# A nanobody against a Terrabacteria TPR repeat protein

The site on this TPR repeat protein from the Terrabacteria group poses a problem of mixed chemistry. Its helices and loops present acids, lysines and histidines among hydrophobic side chains, so a binder has to cover nonpolar surface without leaving nearby charges unpartnered. All structures and binding outcomes here are predictions, with no laboratory measurement behind them.

Target: MSELAKKENQIQLPYTIAYSDEVKTLSKALEADPNNPELWMKKGLAYKKQMCFREAIEAYSMGLTYDPFNMLLYRHRGHAYVNISRYAEAAADFEMGLRIDPENWDCWYHLGLAYHLMKDFKRAKKVYEGCRKVSYDGDSIIAVTDWYWITCMRMNDPEAAQKMIDLVDPAIETTDYSGGYKDRVMVYKGLDTPEHVLEVAATKDDHMFATYAYGIAVYYETHNEIDKAMNIYHKIVERDELWAGFAEHAAYERLYHWDNK

Starting nanobody: QVQLVESGGGLVQAGGTLKLSCAASGSISSFPLMAWYRQAPGKQRELVASINFLGRPKYADSVKGRFTISKDNAENTLYLRMNSLKPEDTAVYYCKASELGGFDIPAYWGQGTQVTVSS

Here is the predicted structure of the unmutated complex.
């Protein structure tokens, strides 16, 4: 994360960012219809588009006041909690979402991420196993496979990691949605090199770089190439175009929080 | 959903100028990051220039000083002004709009516009 992202108030403060016309229009609509949870959800989404995550959380919370069993509101608030490093609150919201709709892939996947970022690898692994059971397309499969592999390697369970990637056919069809995850999984399978994937990552914007490079850093770290891994984590957090992404959070947590004793 | 449509490509002599446009079907002020990518035959799609939600641009080393990225929120259009064009700039140019990855929502991509620079 950039110094700007580490000083969360500078990016998310209303004093430094004019709210969009979309936010203003929804605020006016809510004056006329304040008990409408769909309008609160739309306002939260409009805030999130401007990276105003704290305002988004407030809007989602207002929606939940009027519709306390709305799965989408829990899912959206959970994502915003991840964006501001409130992983325990995110996990609680994703768990509520799954209680309401146990088939929701997004809640499964991001619950696993929230637990992973808290270093609760046992829960993350179990959640990703649940996520895999609702993964029906190539993009969903490759994404959960990647994070399951990382989780298993971090908890020193390489047999479970290998078993999961063995289930994935290298010819699996994916779209741009899985950008970086398939490349990472091919490295885990020994079908590509970490150096080649890092060369590809260097041609991308900051967010795609972070997504490509994070899995390679974990590959190096779990293969005793610690200096290479740390160098990559630092390169990820030094980039500042999109600081709130999940690979950016994972690199930041690894560098500054996970070894904190 | 947002659709992105590129235009402004074409054939130009080395040293020439082109201006690419990317028209969005929705508000571009809503995207934390917008970018121009290019892909030459047999090569990976690579970043040319990006502009973040604060309006801060970044450029690939190969185009610094020659290319300018900009956006017009009122027109919902992303631009790439390309000066001092070289044959190695020949590629299909793609517009990308990134949402923040809270959902792992994929980036939106245009269909691309061909730029050909003759020697």
């Amino acid at each position: 994360m950039s110094e700007l992202a580490k000083k969360e108030n500078q990016i998310q403060l209303p004093y430094t960012i004019a709210y969009s016309d979309e936010v203003k229009t929804l605020s006016k609509a809510l004056e006329a219809d304040p008990n409408n949870p769909e309008l609160w959800m739309k306002k939260g989404l409009a805030y999130k588009k401007q990276m105003c995550f704290r305002e988004a959380i407030e809007a989602y919370s207002m929606g939940l006041t009027y519709d306390p069993f709305n799965m989408l509101l829990y899912r959206h608030r959970g994502h915003a909690y991840v964006n501001i490093s409130r992983y325990a609150e995110a996990a609680a919201d994703f768990e509520m979402g799954l209680r309401i709709d146990p088939e929701n892939w997004d809640c499964w996947y991001h619950l696993g991420l929230a637990y992973h970022l808290m270093k609760d690898f046992k829960r993350a692994k179990k959640v990703y196993e649940g996520c895999r059971k609702v993964s029906y397309d190539g993009d969903s499969i490759i994404a959960v496979t990647d994070w399951y592999w990382i989780t298993c390697m971090r908890m020193n369970d390489p047999e479970a990691a290998q078993k999961m990637i063995d289930l994935v056919d290298p010819a699996i069809e994916t779209t741009d949605y899985s950008g970086g995850y398939k490349d990472r999984v091919m490295v885990y399978k020994g079908l590509d090199t970490p150096e080649h994937v890092l060369e590809v990552a260097a041609t991308k914007d900051d967010h795609m770089f972070a997504t490509y490079a994070y899995g390679i850093a974990v590959y190096y770290e779990t293969h005793n190439e610690i200096d290479k891994a740390m160098n990559i984590y630092h390169k990820i957090v030094e980039r500042d175009e999109l600081w709130a992404g999940f690979a950016e959070h994972a690199a930041y947590e690894r560098l500054y929080h996970w070894d904190n004793k | 959903q947002v659709q992105l449509v590129e235009s402004g490509g074409g054939l130009v002599q080395a040293g020439g100028t082109l201006k690419l446009s990317c028209a969005a079907s929705g508000s571009i002020s809503s995207f934390p990051l917008m970018a121009w990518y290019r892909q030459a035959p047999g090569k990976q799609r690579e970043l040319v220039a990006s502009i973040n939600f604060l309006g801060r641009p970044k450029y690939a080393d190969s185009v610094k000083g020659r290319f300018t990225i900009s956006k017009d929120n009122a027109e919902n259009t992303l631009y790439l002004r390309m000066n001092s064009l070289k044959p190695e700039d020949t590629a299909v140019y793609y517009c990308k709009a990134s949402e923040l990855g809270g959902f792992d929502i994929p980036a939106y991509w245009g269909q691309g516009t061909q730029v050909t620079v003759s020697s």

Numbering is sequential along each chain, not by an antibody scheme. Mutations are all in the nanobody, and each mutant was compared with the parent, the best design up to that point.

## The CDR loops and their first contacts

S50N+L54I+D104S ranked far worse than the starting design. In CDR2, S50 had hydrogen-bonded to target E241 and L54 had no steady partner, while the CDR3 backbone at D104 bonded to target Y177. The mutant could not be placed reliably, leaving the cause open.

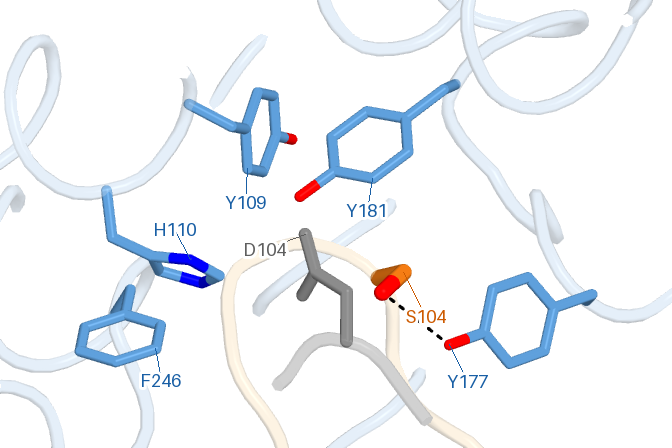
D104S near target Y109, H110 and Y177, with the old side chain gray, the new one orange and target residues blue. Here and below, any dashes link polar atoms that lie close in one sampled model; some don't hold up in repeat predictions, and the text doesn't count them.

S29L+L54R was predicted to strengthen binding and became the parent. Neither CDR1 position 29 nor position 54 touched the target steadily, before or after, so any effect was probably indirect. Elsewhere, S27 gained a hydrogen bond to target K49, R56 formed a salt bridge with target E241, and D104 traded its backbone bond for a salt bridge with target R75.

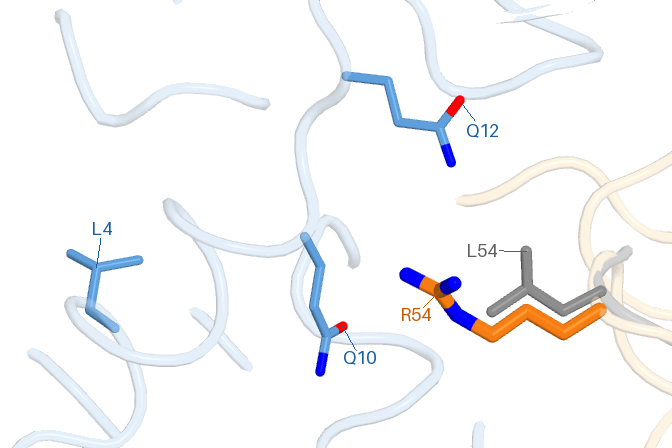
L54R with target L4, Q10 and Q12.

G101R+G102W sharply reduced predicted binding. These CDR3 glycines had lain close to the target, with the G102 backbone bonded to its H79. W102 packed against target H79 and D106 and bonded to H110, but R101 found no steady partner. The pose shifted and hydrogen bonds to target K49, K204 and E241 disappeared, suggesting that the added bulk displaced the nanobody.

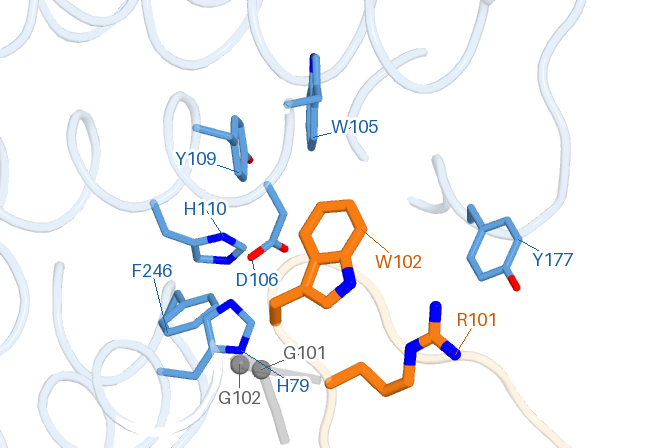
G101R and G102W with target H79, W105, D106 and H110.

## CDR1 and CDR2 around target M51 and E241

With P32F+R56D, the complex was predicted to be greatly destabilized, and no dependable pose emerged. P32 in CDR1 had rested on target K49 and M51. Replacing it may have reshaped the loop, while D56 would put an acid where arginine had paired with target E241.

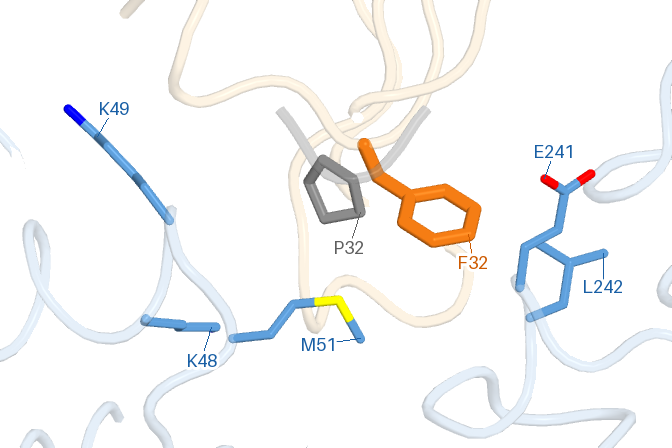
P32F with target K49, M51 and L242.

S27T+P32A+L100I also ranked far worse. The parent's S27 bonded to target K49, and L100 in CDR3 packed against target M51, H207, L242 and A244. Branching nearer the backbone, or losing proline's rigidity, might have spoiled these fits, but the mutant's placement was too uncertain to tell.

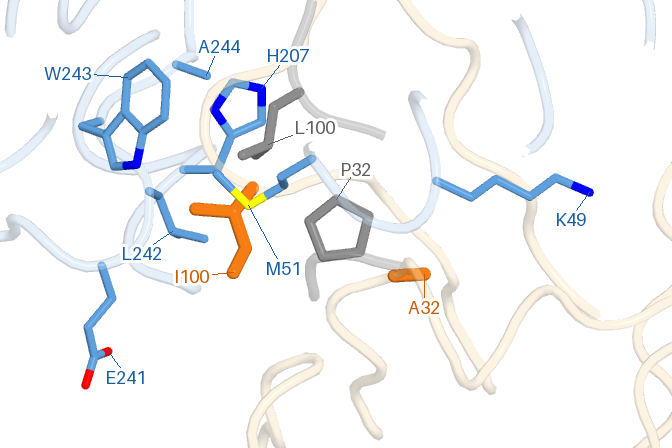
L100I and P32A with target K49, M51, H207 and L242, the mutant overlaid on the parent's pose.

## CDR3 and the target's aromatic residues

R54D+F103W was predicted to weaken binding. Position 54 still had no steady contact. F103 in CDR3 had packed against target L45 and K48, whereas the larger tryptophan lay against target Y109 and Y181. This new packing apparently did not offset the loss of the R56 salt bridge and of L100's contact with target H207.

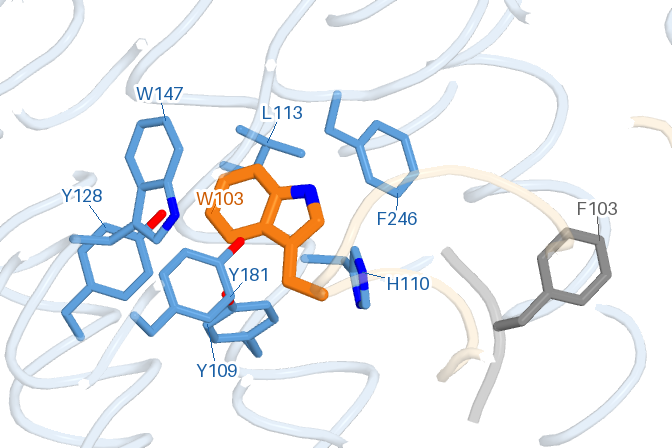
F103W with target Y109, H110 and Y181, the parent overlaid on the new pose.

For R56Y+D104A, predicted binding was reduced. Y56 only grazed target E241, and A104 merely brushed target Y181. Removing D104 ended its unfavorable closeness to target D106, but the mutant gave up salt bridges to target E241 and R75, which plausibly mattered more.

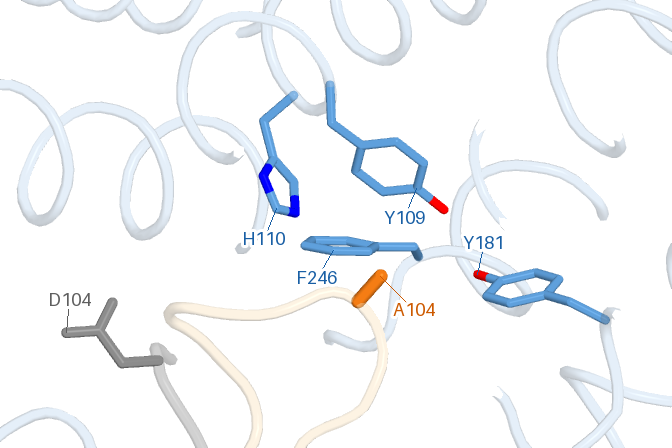
D104A with target Y109, H110 and Y181, the parent overlaid on the new pose.

R56K+E99G+F103Y ranked better and was carried forward. K56 kept a positive charge, though it now only grazed target D240. Position 99 in CDR3 made slight contact as either residue. Y103 left target L45 and K48 to pack against W105, D106 and Y177, with a backbone bond to D106. D104 swapped target R75 for K48, and L100 exchanged target H207 for F53. Glycine's flexibility may have allowed this rearrangement, but no mutation was tested alone.

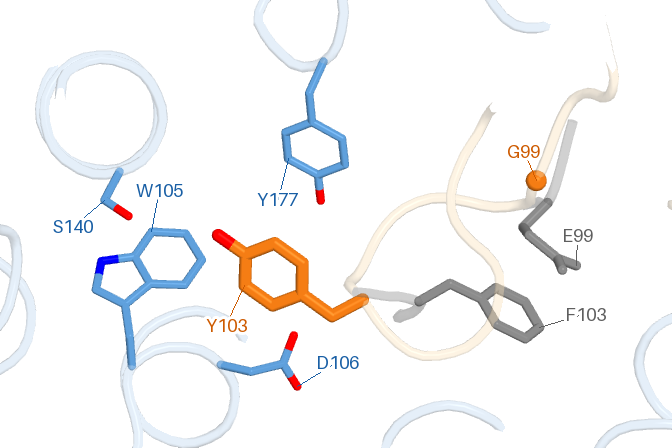
F103Y and E99G with target W105, D106, S140 and Y177, the parent overlaid on the new pose.

Y103F+D104G was predicted to weaken binding severely. F103 packed widely, reaching target Y109, A143 and Y181 as well as W105 and Y177. Glycine, however, lost D104's salt bridge to target K48, its hydrogen bond to H79 and its packing on L45 and H76. Broader aromatic contact seemed a poor substitute for that polar anchor.

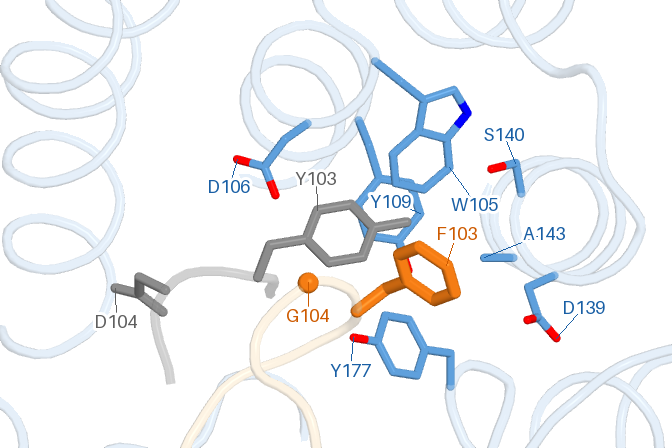
Y103F and D104G with target W105, D106, Y109 and Y177, the parent overlaid on the new pose.

## The target's acidic loops and the K49 flank

L33F+N52D ranked far below the parent. In CDR1, F33 touched the same target residues as leucine: D205, E241 and L242. In CDR2, D52 still lay against target E241 but brought a negative charge close to D240. Repulsion was a likely contributor, despite a new salt bridge from R54 to that acid.

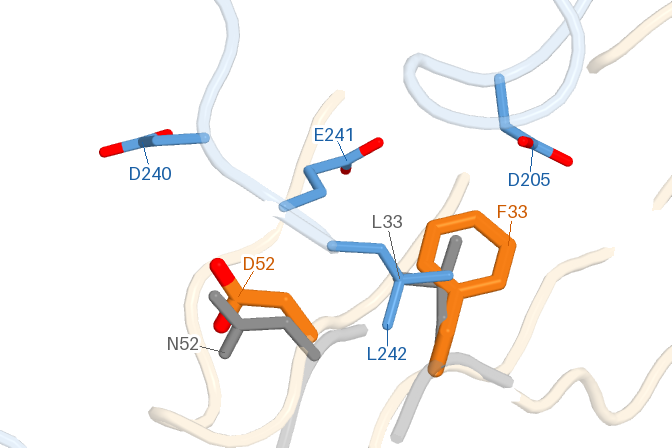
L33F and N52D with target D205, D240, E241 and L242.

F31E+S50N+S98A brought a large drop in predicted binding, with no trustworthy pose. F31 in CDR1 had packed on target K49, S50 had bonded to target E241, and S98 in CDR3 had barely reached target L242. S50N recurred here from the first mutant, making it a suspect, although losing the aromatic ring could also have mattered.

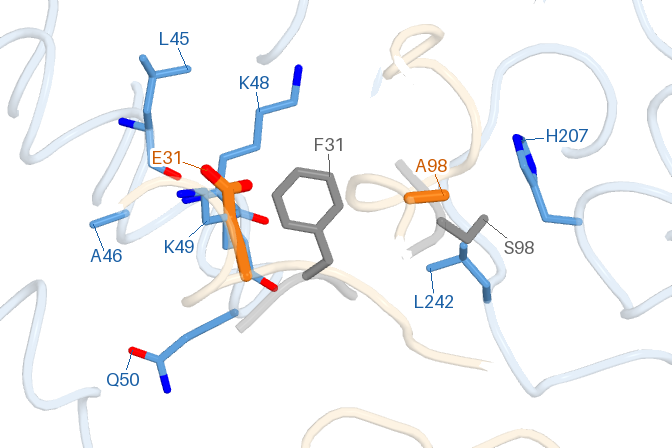
F31E and S98A with target K48, K49, H207 and L242, the mutant overlaid on the parent's pose.

S30N+I105L was predicted to stabilize the complex and became the new parent. S30 in CDR1 had only skimmed target K49, whereas the longer asparagine hydrogen-bonded to target E22. In CDR3, L105 kept isoleucine's packing on target K48 and K49 and added L45. Either gain could have outweighed P32's lost contact with target M51.

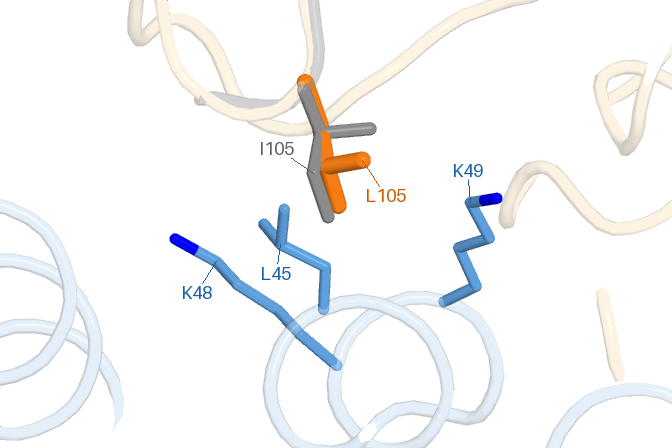
I105L with target L45, K48 and K49.

F53Y+G101S left predicted binding essentially unchanged, so the parent was kept. The CDR2 ring at 53 stayed on target M51, giving up Q50 but gaining a hydrogen bond to W243. S101 packed on target F246, which glycine had only brushed. Both small polar additions seemed to fit without a net benefit.

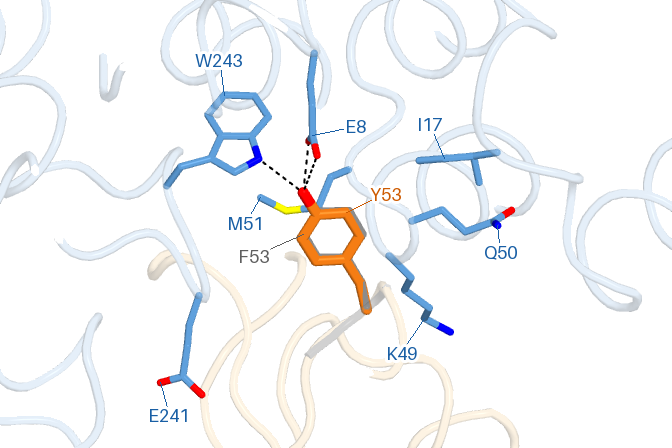
F53Y with target Q50, M51 and W243.

N30D+G99E+D104G ranked far worse. D30 packed on target K49 but replaced the hydrogen bond to E22 with a like-charge approach, and neighboring S27 lost its bonds to both. E99 had no steady partner, and G104 again gave up target K48 and H79. Polar contacts thus failed in CDR1 and CDR3 together, probably compounding the damage.

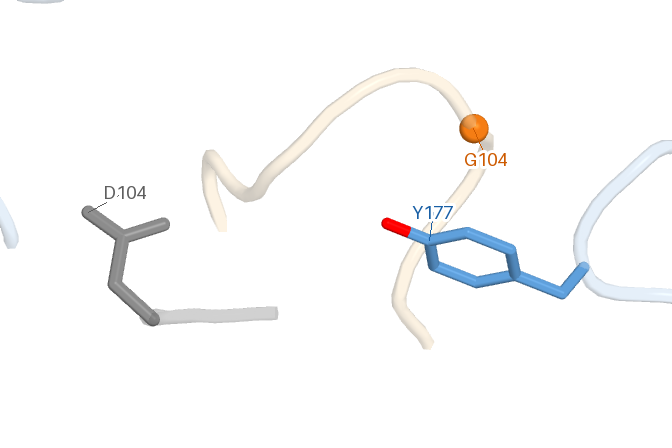
D104G with target Y177, the parent overlaid on the new pose.

## Side-chain size across the three loops

S50P+N52L+L105F was predicted to destabilize the complex greatly. Proline could not supply S50's hydrogen bond to target E241, leucine would put a nonpolar group beside target D240 and E241, and phenylalanine might crowd L105's place on target L45, K48 and K49. Without a reliable pose, these remained conjectures.

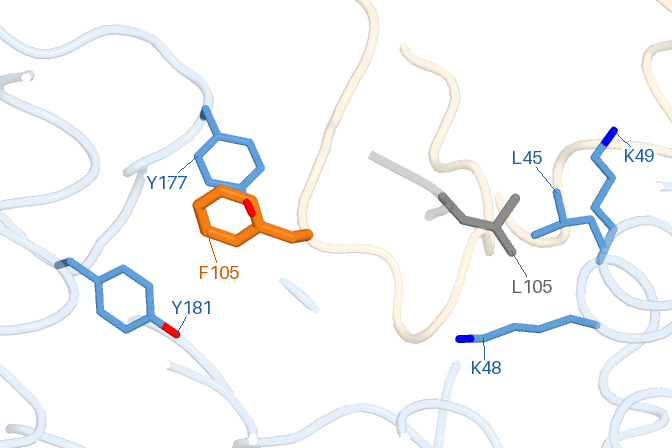
L105F with target L45, K48 and K49, the mutant overlaid on the parent's pose.

With L33F+G101R+G102F, predicted binding fell steeply and placement was again uncertain. L33 had fitted against target D205, E241 and L242, while both glycines skimmed target H110 and F246. All three side chains grew, so crowding was plausible, as with G101R+G102W.

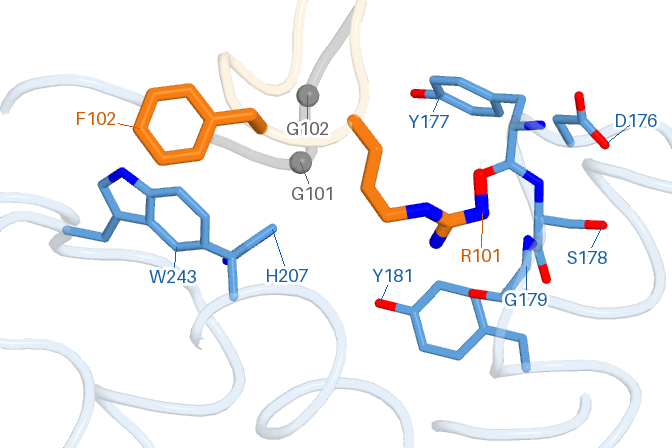
G101R and G102F with target Y177, Y181, H207 and W243.

## The whole interface

The best design combined S29L+L54R, R56K+E99G+F103Y and S30N+I105L. It ranked far better than the start, with a confidently modelled interface.

Final nanobody: QVQLVESGGGLVQAGGTLKLSCAASGSILNFPLMAWYRQAPGKQRELVASINFRGKPKYADSVKGRFTISKDNAENTLYLRMNSLKPEDTAVYYCKASGLGGYDLPAYWGQGTQVTVSS

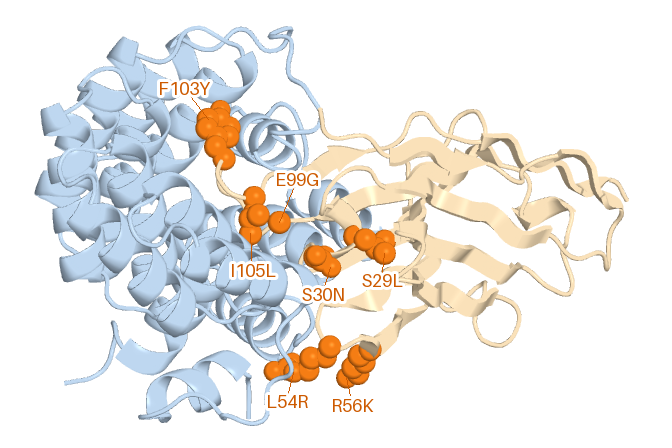
The final complex, target pale blue and nanobody pale orange, with side chains that differ from the start as orange spheres.

The predictions favored basic and hydrogen-bonding partners for the target's acidic loops. In the final model, nanobody K56, K58 and K96 paired with target D240, D206 and D205 respectively, and S50 bonded to target E241. Framework residues Y37, R45 and L47, never mutated, held the target stretch from T203 to D205.

The target's M51, F53 and L242 suited hydrophobic cover, shared among nanobody P32, L33, F53 and L100. In CDR3, the favored set was tyrosine at 103 against target W105 and Y177, aspartate at 104 for target K48, and leucine at 105 against target L45. In CDR1, neutral polar S27 and N30 served target E22, while F31 covered target K49.

The predictions argued against acids at nanobody positions 30, 52 and 56, bulk at 33, 101 and 102, and replacing P32, S50 or D104. Every mutant carried several mutations, so these preferences are inferences from combinations.